The target is a Spt4/RpoE2 zinc finger domain-containing protein from Gammaproteobacteria.

Target sequence: MSWSLRTESKPRARKAYECDACEWLINVGTDDLSDDELTLYEQAKNESFSIQPGQTYVKVEGIWDGEFTVFRARLEMHALCIKHNIYDC

Starting minibinder: QKEKALRRMFKFMLMIASEGKSEKEIEALSMIGELVLDDPDSSADSIIKEGNFSPETVEKLRKWHSKFRKMAKRKLSQ

The predicted pose of the binder on its target:
């Protein structure tokens, strides 16, 4: 069974969170990013690859194989990962 | 610690990668992921052969295996 009760929202952060999209980019690498995209990556790096308080971010949650799972990411980093198929084959 | 982080990435990869895939493909992806989490140098050949997938699907599964194996090795070396 895949995901159930999957929801996506864009809340405003009340505290710092680790950015899961950043974790993906760090481990896959940035070789395919343009100069403008690398600037976004460096901005996230300057913020410790984290979502900062006050930032609007993407939150995806659901149940996978009976376990609740949550994903949080900076909007711009999530968009880069989708554009470059970082999360998929 | 590092294993927990890898397992979290694995679950998220499955969440994103599962869209538009058959249950059989998702099951194979899950088994390959667990195999890699146990030992990144493991072969996925038996899992892929057991599924009797089309050549196109076999290629996708091998690419996924390679990608996750590289990520796991990179993460464990941090």
């Amino acid at each position: 069974m895949s995901w159930s009760l999957r929801t996506e929202s864009k809340p405003r952060a009340r505290k710092a969170y680790e950015c899961d999209a950043c974790e993906w980019l760090i481990n896959v690498g940035t070789d395919d990013l343009s100069d403008d995209e690398l600037t976004l990556y460096e901005q996230a790096k300057n913020e410790s690859f984290s979502i900062q308080p006050g930032q609007t971010y993407v939150k995806v949650e659901g149940i996978w194989d009976g376990e609740f799972t949550v994903f949080r990411a900076r909007l711009e980093m999530h968009a880069l990962c989708i554009k470059h198929n970082i999360y998929d084959c | 610690q590092k294993e927990k982080a890898l397992r979290r990435m694995f679950k998220f990869m499955l969440m994103i990668a599962s869209e538009g895939k058959s249950e059989k493909e998702i099951e194979a992806l899950s088994m390959i992921g667990e195999l890699v989490l146990d030992d990144p140098d493991s072969s996925a050949d038996s899992i892929i052969k057991e599924g009797n997938f089309s050549p196109e699907t076999v290629e996708k599964l091998r690419k996924w295996h390679s990608k996750f194996r590289k990520m796991a090795k990179r993460k464990l070396s941090q």

All structures and changes in binding described here were predicted by computation, not measured.

## Step 1: Phe12Ala + Met71Phe

The binder's Phe12, in helix 1, lay against target Trp24 and Phe71, and its Met71, in helix 4, also touched Trp24. The double variant was predicted to be a far better binder than the starting design and became the running best.

Ala12 kept the contact with target Phe71, while the binder's new Phe71 met target Asn27 and made a backbone hydrogen bond to it. Binder Leu14 and Met15 also reached target Trp3 and Val70, respectively. Removing a ring may have let helix 1 settle closer, though either edit could have contributed.

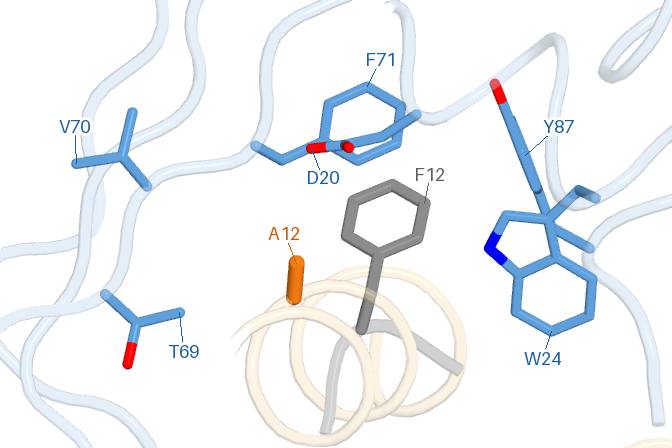
Phe12Ala near target Trp24 and Phe71, with the old side chain gray, the new one orange and target residues blue. Dashes in these pictures mark polar contacts in a single prediction; the text follows the consensus of the predictions, so the two can differ.

## Step 2: Arg8Met + Ala12Phe

In helix 1, Arg8 formed a salt bridge with target Asp20 and a hydrogen bond to the Val70 backbone, while Ala12 touched target Phe71. The prediction for this pair was strongly unfavorable, and it was dropped.

Met8 only grazed target Phe68 and Thr69. Phe12 met Asp20, Thr69 and Phe71, but binder Leu14 and Ser18 lost target Trp3. Both the missing polar anchor and the restored bulk were plausible causes.

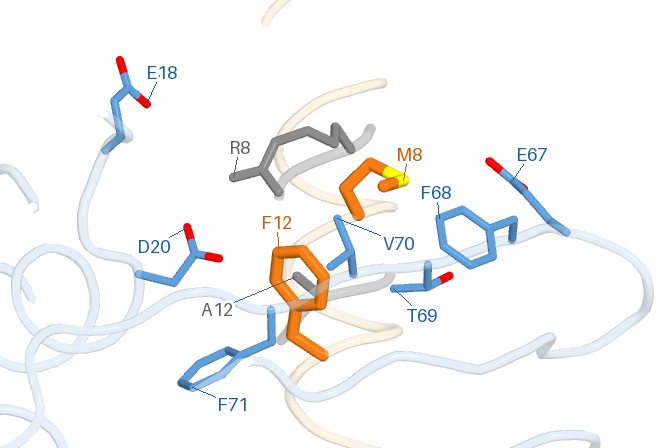
Arg8Met + Ala12Phe near target Asp20, Thr69, Val70 and Phe71.

## Step 3: Ser30Lys

Ser30, in helix 2, rested against target Trp64. The predicted effect of Ser30Lys was that binding got neither stronger nor weaker, so serine stayed.

Lysine kept that contact and added a salt bridge with target Asp65. Water competes for such charges, which may be why the pairing brought no clear benefit.

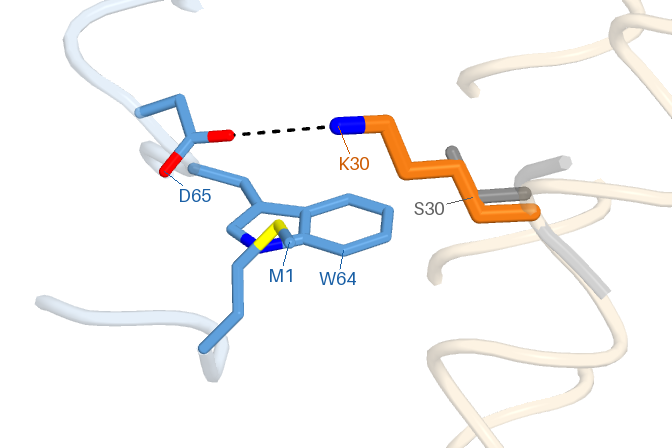
Ser30Lys near target Trp64 and Asp65.

## Step 4: Leu29Lys

Leu29, in helix 2, touched the target's terminal Cys89. The Leu29Lys variant was modelled as about as good a binder as the running best and was not kept.

Lys29 found no lasting partner, and binder Lys67 lost its hydrogen bond to the target's Asp88 backbone. Both contacts were apparently dispensable.

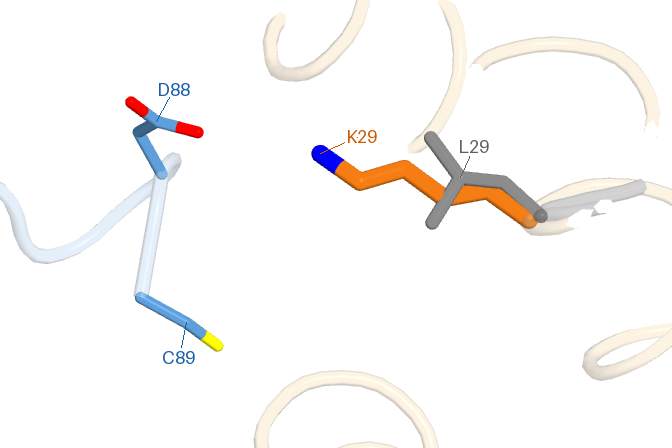
Leu29Lys near target Asp88 and Cys89.

## Step 5: Ala12Ile + Leu29Phe

Ala12 sat against target Phe71, and Leu29 against target Cys89. Enlarging both was computed to be strongly unfavorable, and neither edit was retained.

Ile12 still touched Phe71, while Phe29 only brushed Asp88. Binder Met15 lost target Val70, and Ser18 lost its hydrogen bond to Trp3. Since position 29 had tolerated lysine, crowding by the branched isoleucine was the likelier cause, although Phe29 could not be excluded.

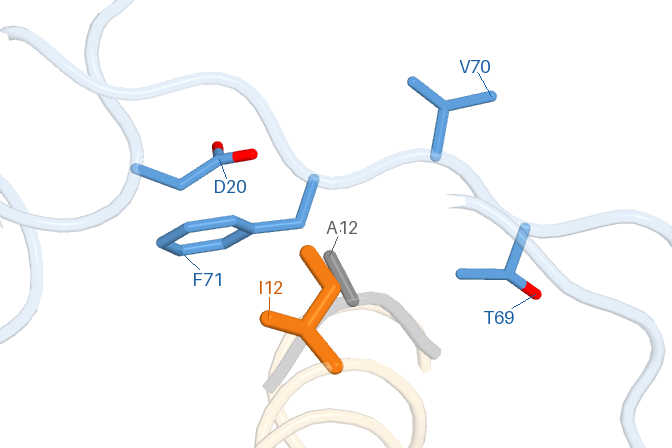
Ala12Ile near target Thr69, Val70 and Phe71.

## Step 6: Glu19Asp + Lys75Asn

Glu19, in the loop after helix 1, formed a salt bridge with target Arg6, and Lys75, in helix 4, formed one with target Glu23. The expected effect was little change in binding, and the running best stood.

The shorter Asp19 still paired with Arg6. Asn75 hardly reached target Glu23, though binder Phe71 now touched it. The Lys75 salt bridge therefore seemed nonessential.

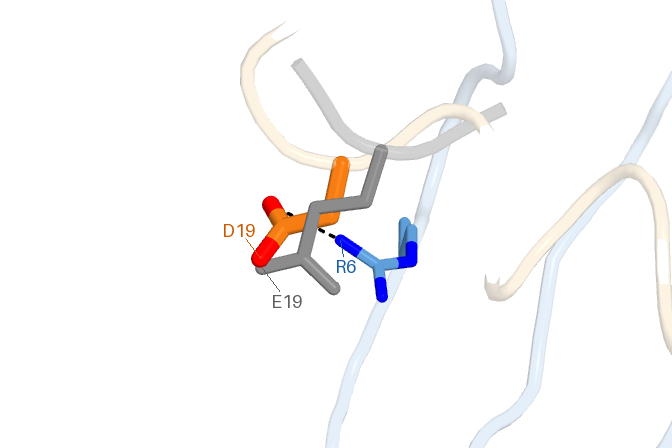
Glu19Asp beside target Arg6.

## Step 7: Met15Leu

Met15, in helix 1, lay among target Trp3 and the strand residues Val60, Glu61, Thr69, Val70 and Phe71. The Met15Leu variant was predicted to be a better binder and became the running best.

Leu15 gave up Phe71, kept the other neighbors and added Arg6. Elsewhere, binder Glu23 reached target Met1. Leucine is similarly hydrophobic but less flexible than methionine, so it probably filled this site with less loss of freedom.

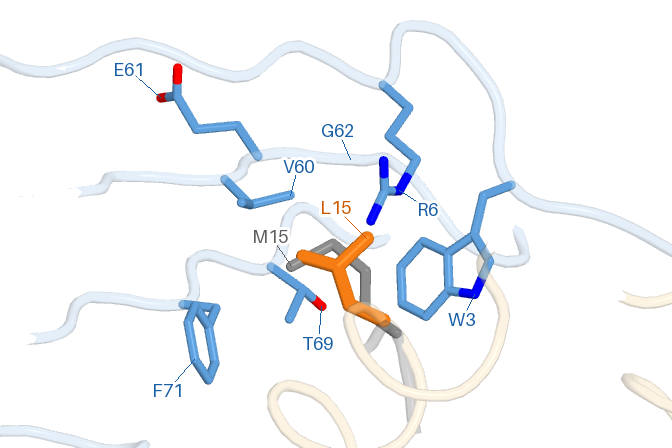
Met15Leu among target Trp3, Arg6, Val60 and Thr69.

## Step 8: Leu15Asp + Ile16Trp

Leu15 occupied the site between target Trp3, Val60 and Thr69, and its helix neighbor Ile16 touched target Phe71, His78 and Tyr87. The predicted effect was strongly unfavorable, and the pair was discarded.

The variant could not be placed reliably on the target, leaving no contacts to interpret. Burying a carboxylate among largely nonpolar groups, or forcing in a large indole, could each have been responsible.

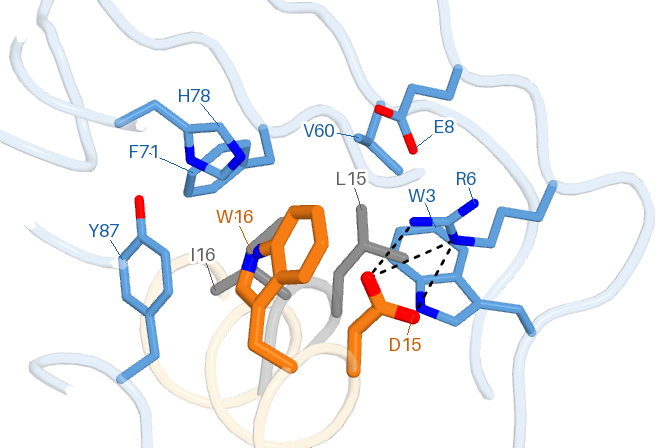
Leu15Asp + Ile16Trp with target Trp3, Val60, Phe71 and Tyr87.

## Step 9: Leu14Val + Leu15Tyr

Both helix 1 leucines touched target Trp3, with Leu15 also reaching Arg6 and the strands. The predicted effect of these edits was much weaker binding, so both leucines stayed.

Val14 touched target Trp64 in place of Trp3. Tyr15 made hydrogen bonds to the Glu61 and Gly62 backbone, but binder Lys11 lost target Thr69 and Ser30 lost Trp64. The new bonds may not have repaid the cost of fitting a ring, or shortening residue 14 may have hurt.

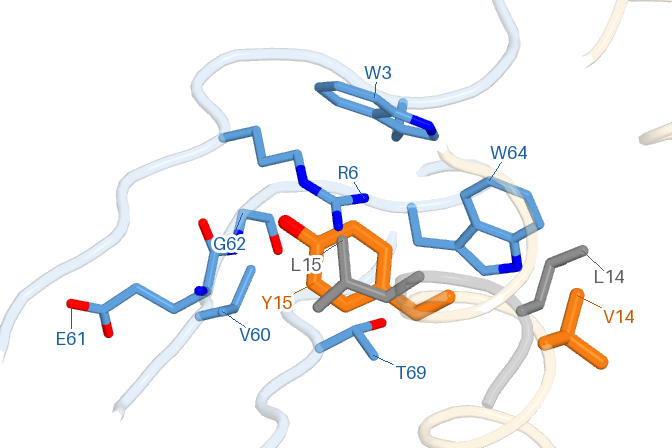
Leu14Val + Leu15Tyr near target Trp3, Glu61, Gly62 and Trp64.

## Step 10: Ile16Val + Glu27Asp

Ile16 touched target Phe71, His78 and Tyr87, while Glu27, in helix 2, hydrogen-bonded to the backbone of target Met1. This variant was predicted to bind better than the running best and replaced it.

Val16 traded His78 for Trp24, which binder Ala17 now reached too. Asp27 kept the hydrogen bond and also nestled against Met1. Binder Lys21 switched from target Asp88 to the Cys89 backbone. Shorter side chains may have allowed a closer fit, but their separate effects were unknown.

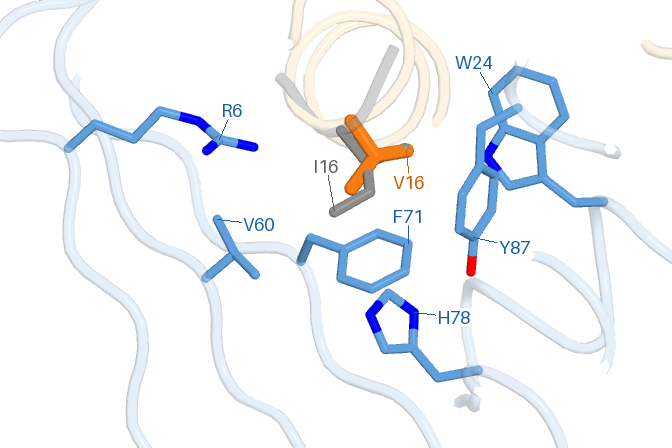
Ile16Val near target Trp24, Phe71, His78 and Tyr87.

## Step 11: Ala12Phe + Leu15Arg

Ala12 touched target Phe71, and Leu15 touched target Trp3, Arg6, Val60, Glu61 and Thr69. The combination was modelled as strongly unfavorable and was set aside.

Phe12 added Tyr87, but Arg15 lost the strand contacts and brought its positive charge close to target Arg6. Repulsion and lost hydrophobic burial probably both mattered, perhaps along with crowding at position 12.

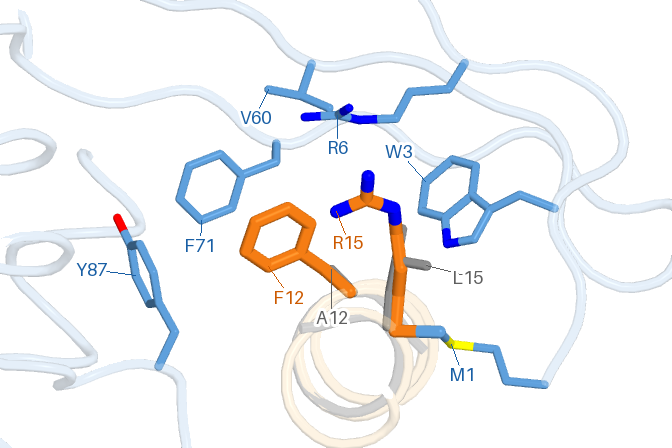
Ala12Phe + Leu15Arg near target Trp3, Arg6 and Phe71, with the old binder laid onto the new pose.

## Step 12: Met13Phe + Gly20Ser

Met13, in helix 1, leaned on target Trp24, while loop residue Gly20 had no consistent target partner. The computed effect was far weaker binding, and neither edit was kept.

Phe13 still touched Trp24 and Ser20 remained unpaired, while binder Val16 and Ala17 lost Trp24. The rigid ring may have fitted poorly, or the loop may have needed glycine's backbone freedom.

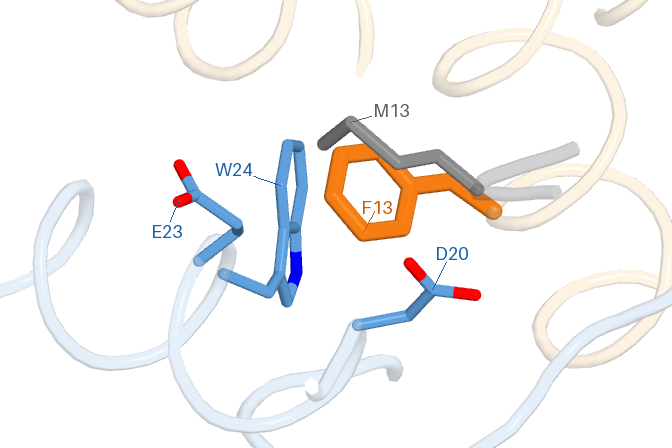
Met13Phe near target Asp20, Glu23 and Trp24.

## Step 13: Leu15Phe

Leu15 bridged target Trp3 and Arg6 to the strand residues Val60, Glu61 and Thr69. The Leu15Phe variant was predicted to be a far worse binder than the running best, so leucine remained.

Phe15 touched Trp3, Thr69 and Val70 and made a backbone hydrogen bond to Arg6, but left Val60 and Glu61. Binder Leu14, Glu23 and Ile26 lost target Trp3, Met1 and Ser2, respectively. This single edit suggested that hydrophobicity was not enough: a ring seemed to disturb the fit against the target's N-terminus.

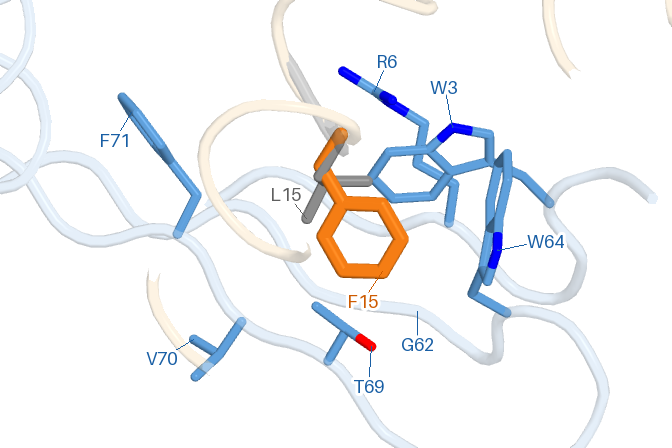
Leu15Phe near target Trp3, Arg6, Thr69 and Val70.

## Step 14: Met9His + Glu19Pro

Met9, in helix 1, touched target Asp20 and Glu23, and Glu19 paired with target Arg6. The edits had essentially no predicted effect and were not carried forward.

His9 kept only Glu23, and Pro19 touched Arg6 without a salt bridge. Binder Val16 and Ala17 lost target Trp24, while Phe10 gained it. The charge at position 19 seemed optional, unless the new contacts compensated.

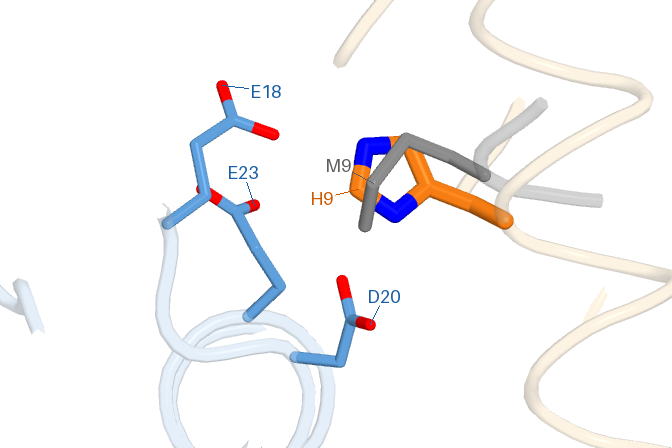
Met9His near target Asp20 and Glu23.

## Step 15: Ile26Leu

Ile26, in helix 2, sat against target Ser2 and Trp64. The predicted effect of Ile26Leu was much weaker binding, and isoleucine was retained.

Leu26 had the same partners. Binder Val16 and Ala17 lost target Trp24, but that had been tolerated in step 14, so the contacts did not explain the drop. Isoleucine's branching close to the backbone may have suited this spot.

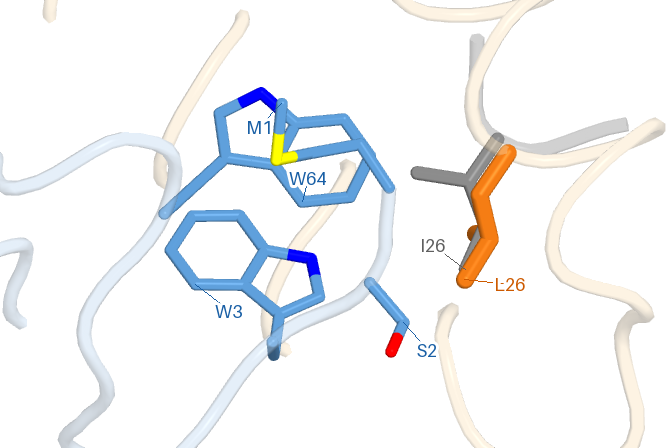
Ile26Leu near target Ser2 and Trp64.

## Step 16: Leu15Phe + Lys75Tyr

Leu15 lay between target Trp3 and the strands, and Lys75 paired with target Glu23. This variant was computed to be a far worse binder than the running best and was dropped.

No dependable bound arrangement emerged. Leu15Phe had been damaging alone and could account for the result, leaving the effect of Tyr75 unresolved.

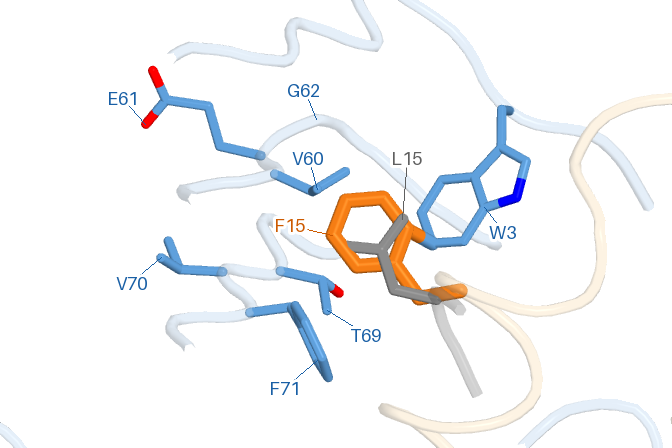
Leu15Phe with target Trp3, Val60, Thr69 and Phe71.

## Step 17: Ala12Gly

Ala12 rested its methyl group on target Phe71. Removing it was predicted to be unfavorable, so alanine stayed.

Gly12 only skimmed Thr69 and Phe71, and binder Arg8 lost its hydrogen bond to the target's Val70 backbone. Glycine probably left a gap and made helix 1 less stable.

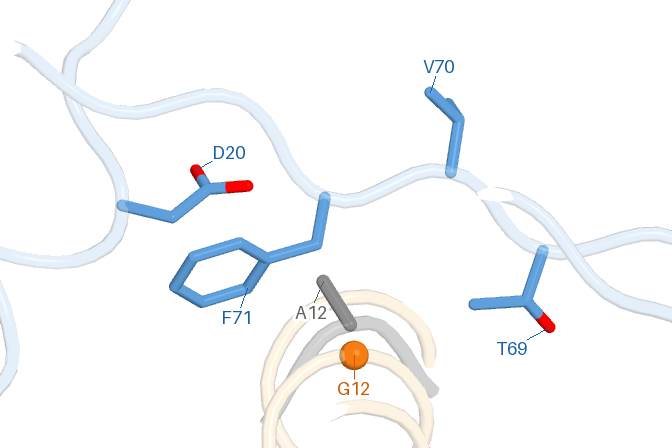
Ala12Gly near target Thr69, Val70 and Phe71.

## The resulting design

The best design came from step 10 and carried Phe12Ala + Met15Leu + Ile16Val + Glu27Asp + Met71Phe. It was predicted to bind far better than the start, with a confidently modelled interface.

Final sequence: QKEKALRRMFKAMLLVASEGKSEKEIDALSMIGELVLDDPDSSADSIIKEGNFSPETVEKLRKWHSKFRKFAKRKLSQ

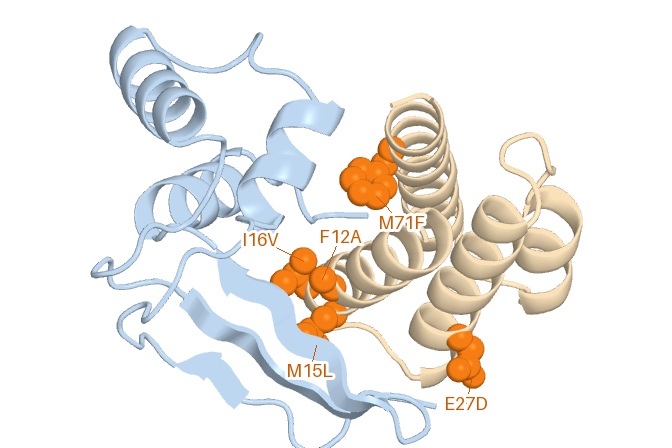
The final complex, with the target pale blue, the binder pale orange and side chains differing from the start as orange spheres.

The predictions favored compact hydrophobic residues on binder helix 1: alanine at 12 against target Phe71, leucine at 15 among Trp3, Val60 and Thr69, and valine at 16 beside Trp24 and Tyr87. In helix 2 they preferred isoleucine to leucine at 26, against target Ser2 and Trp64. Asp27 at target Met1 and binder Phe71 at target Asn27 belonged to improving pairs, as did Val16, so their individual value was uncertain. Arg8, Met13, Leu14 and Gly20 looked worth keeping, though each was only replaced alongside another edit.

Binder positions 9, 19, 29, 30 and 75 tolerated some substitutions, and adding or removing salt bridges there changed little. The predictions argued against glycine at 12 and a ring at 15 and, on the evidence of paired edits, against bulk at 12 or 16 and charge at 15.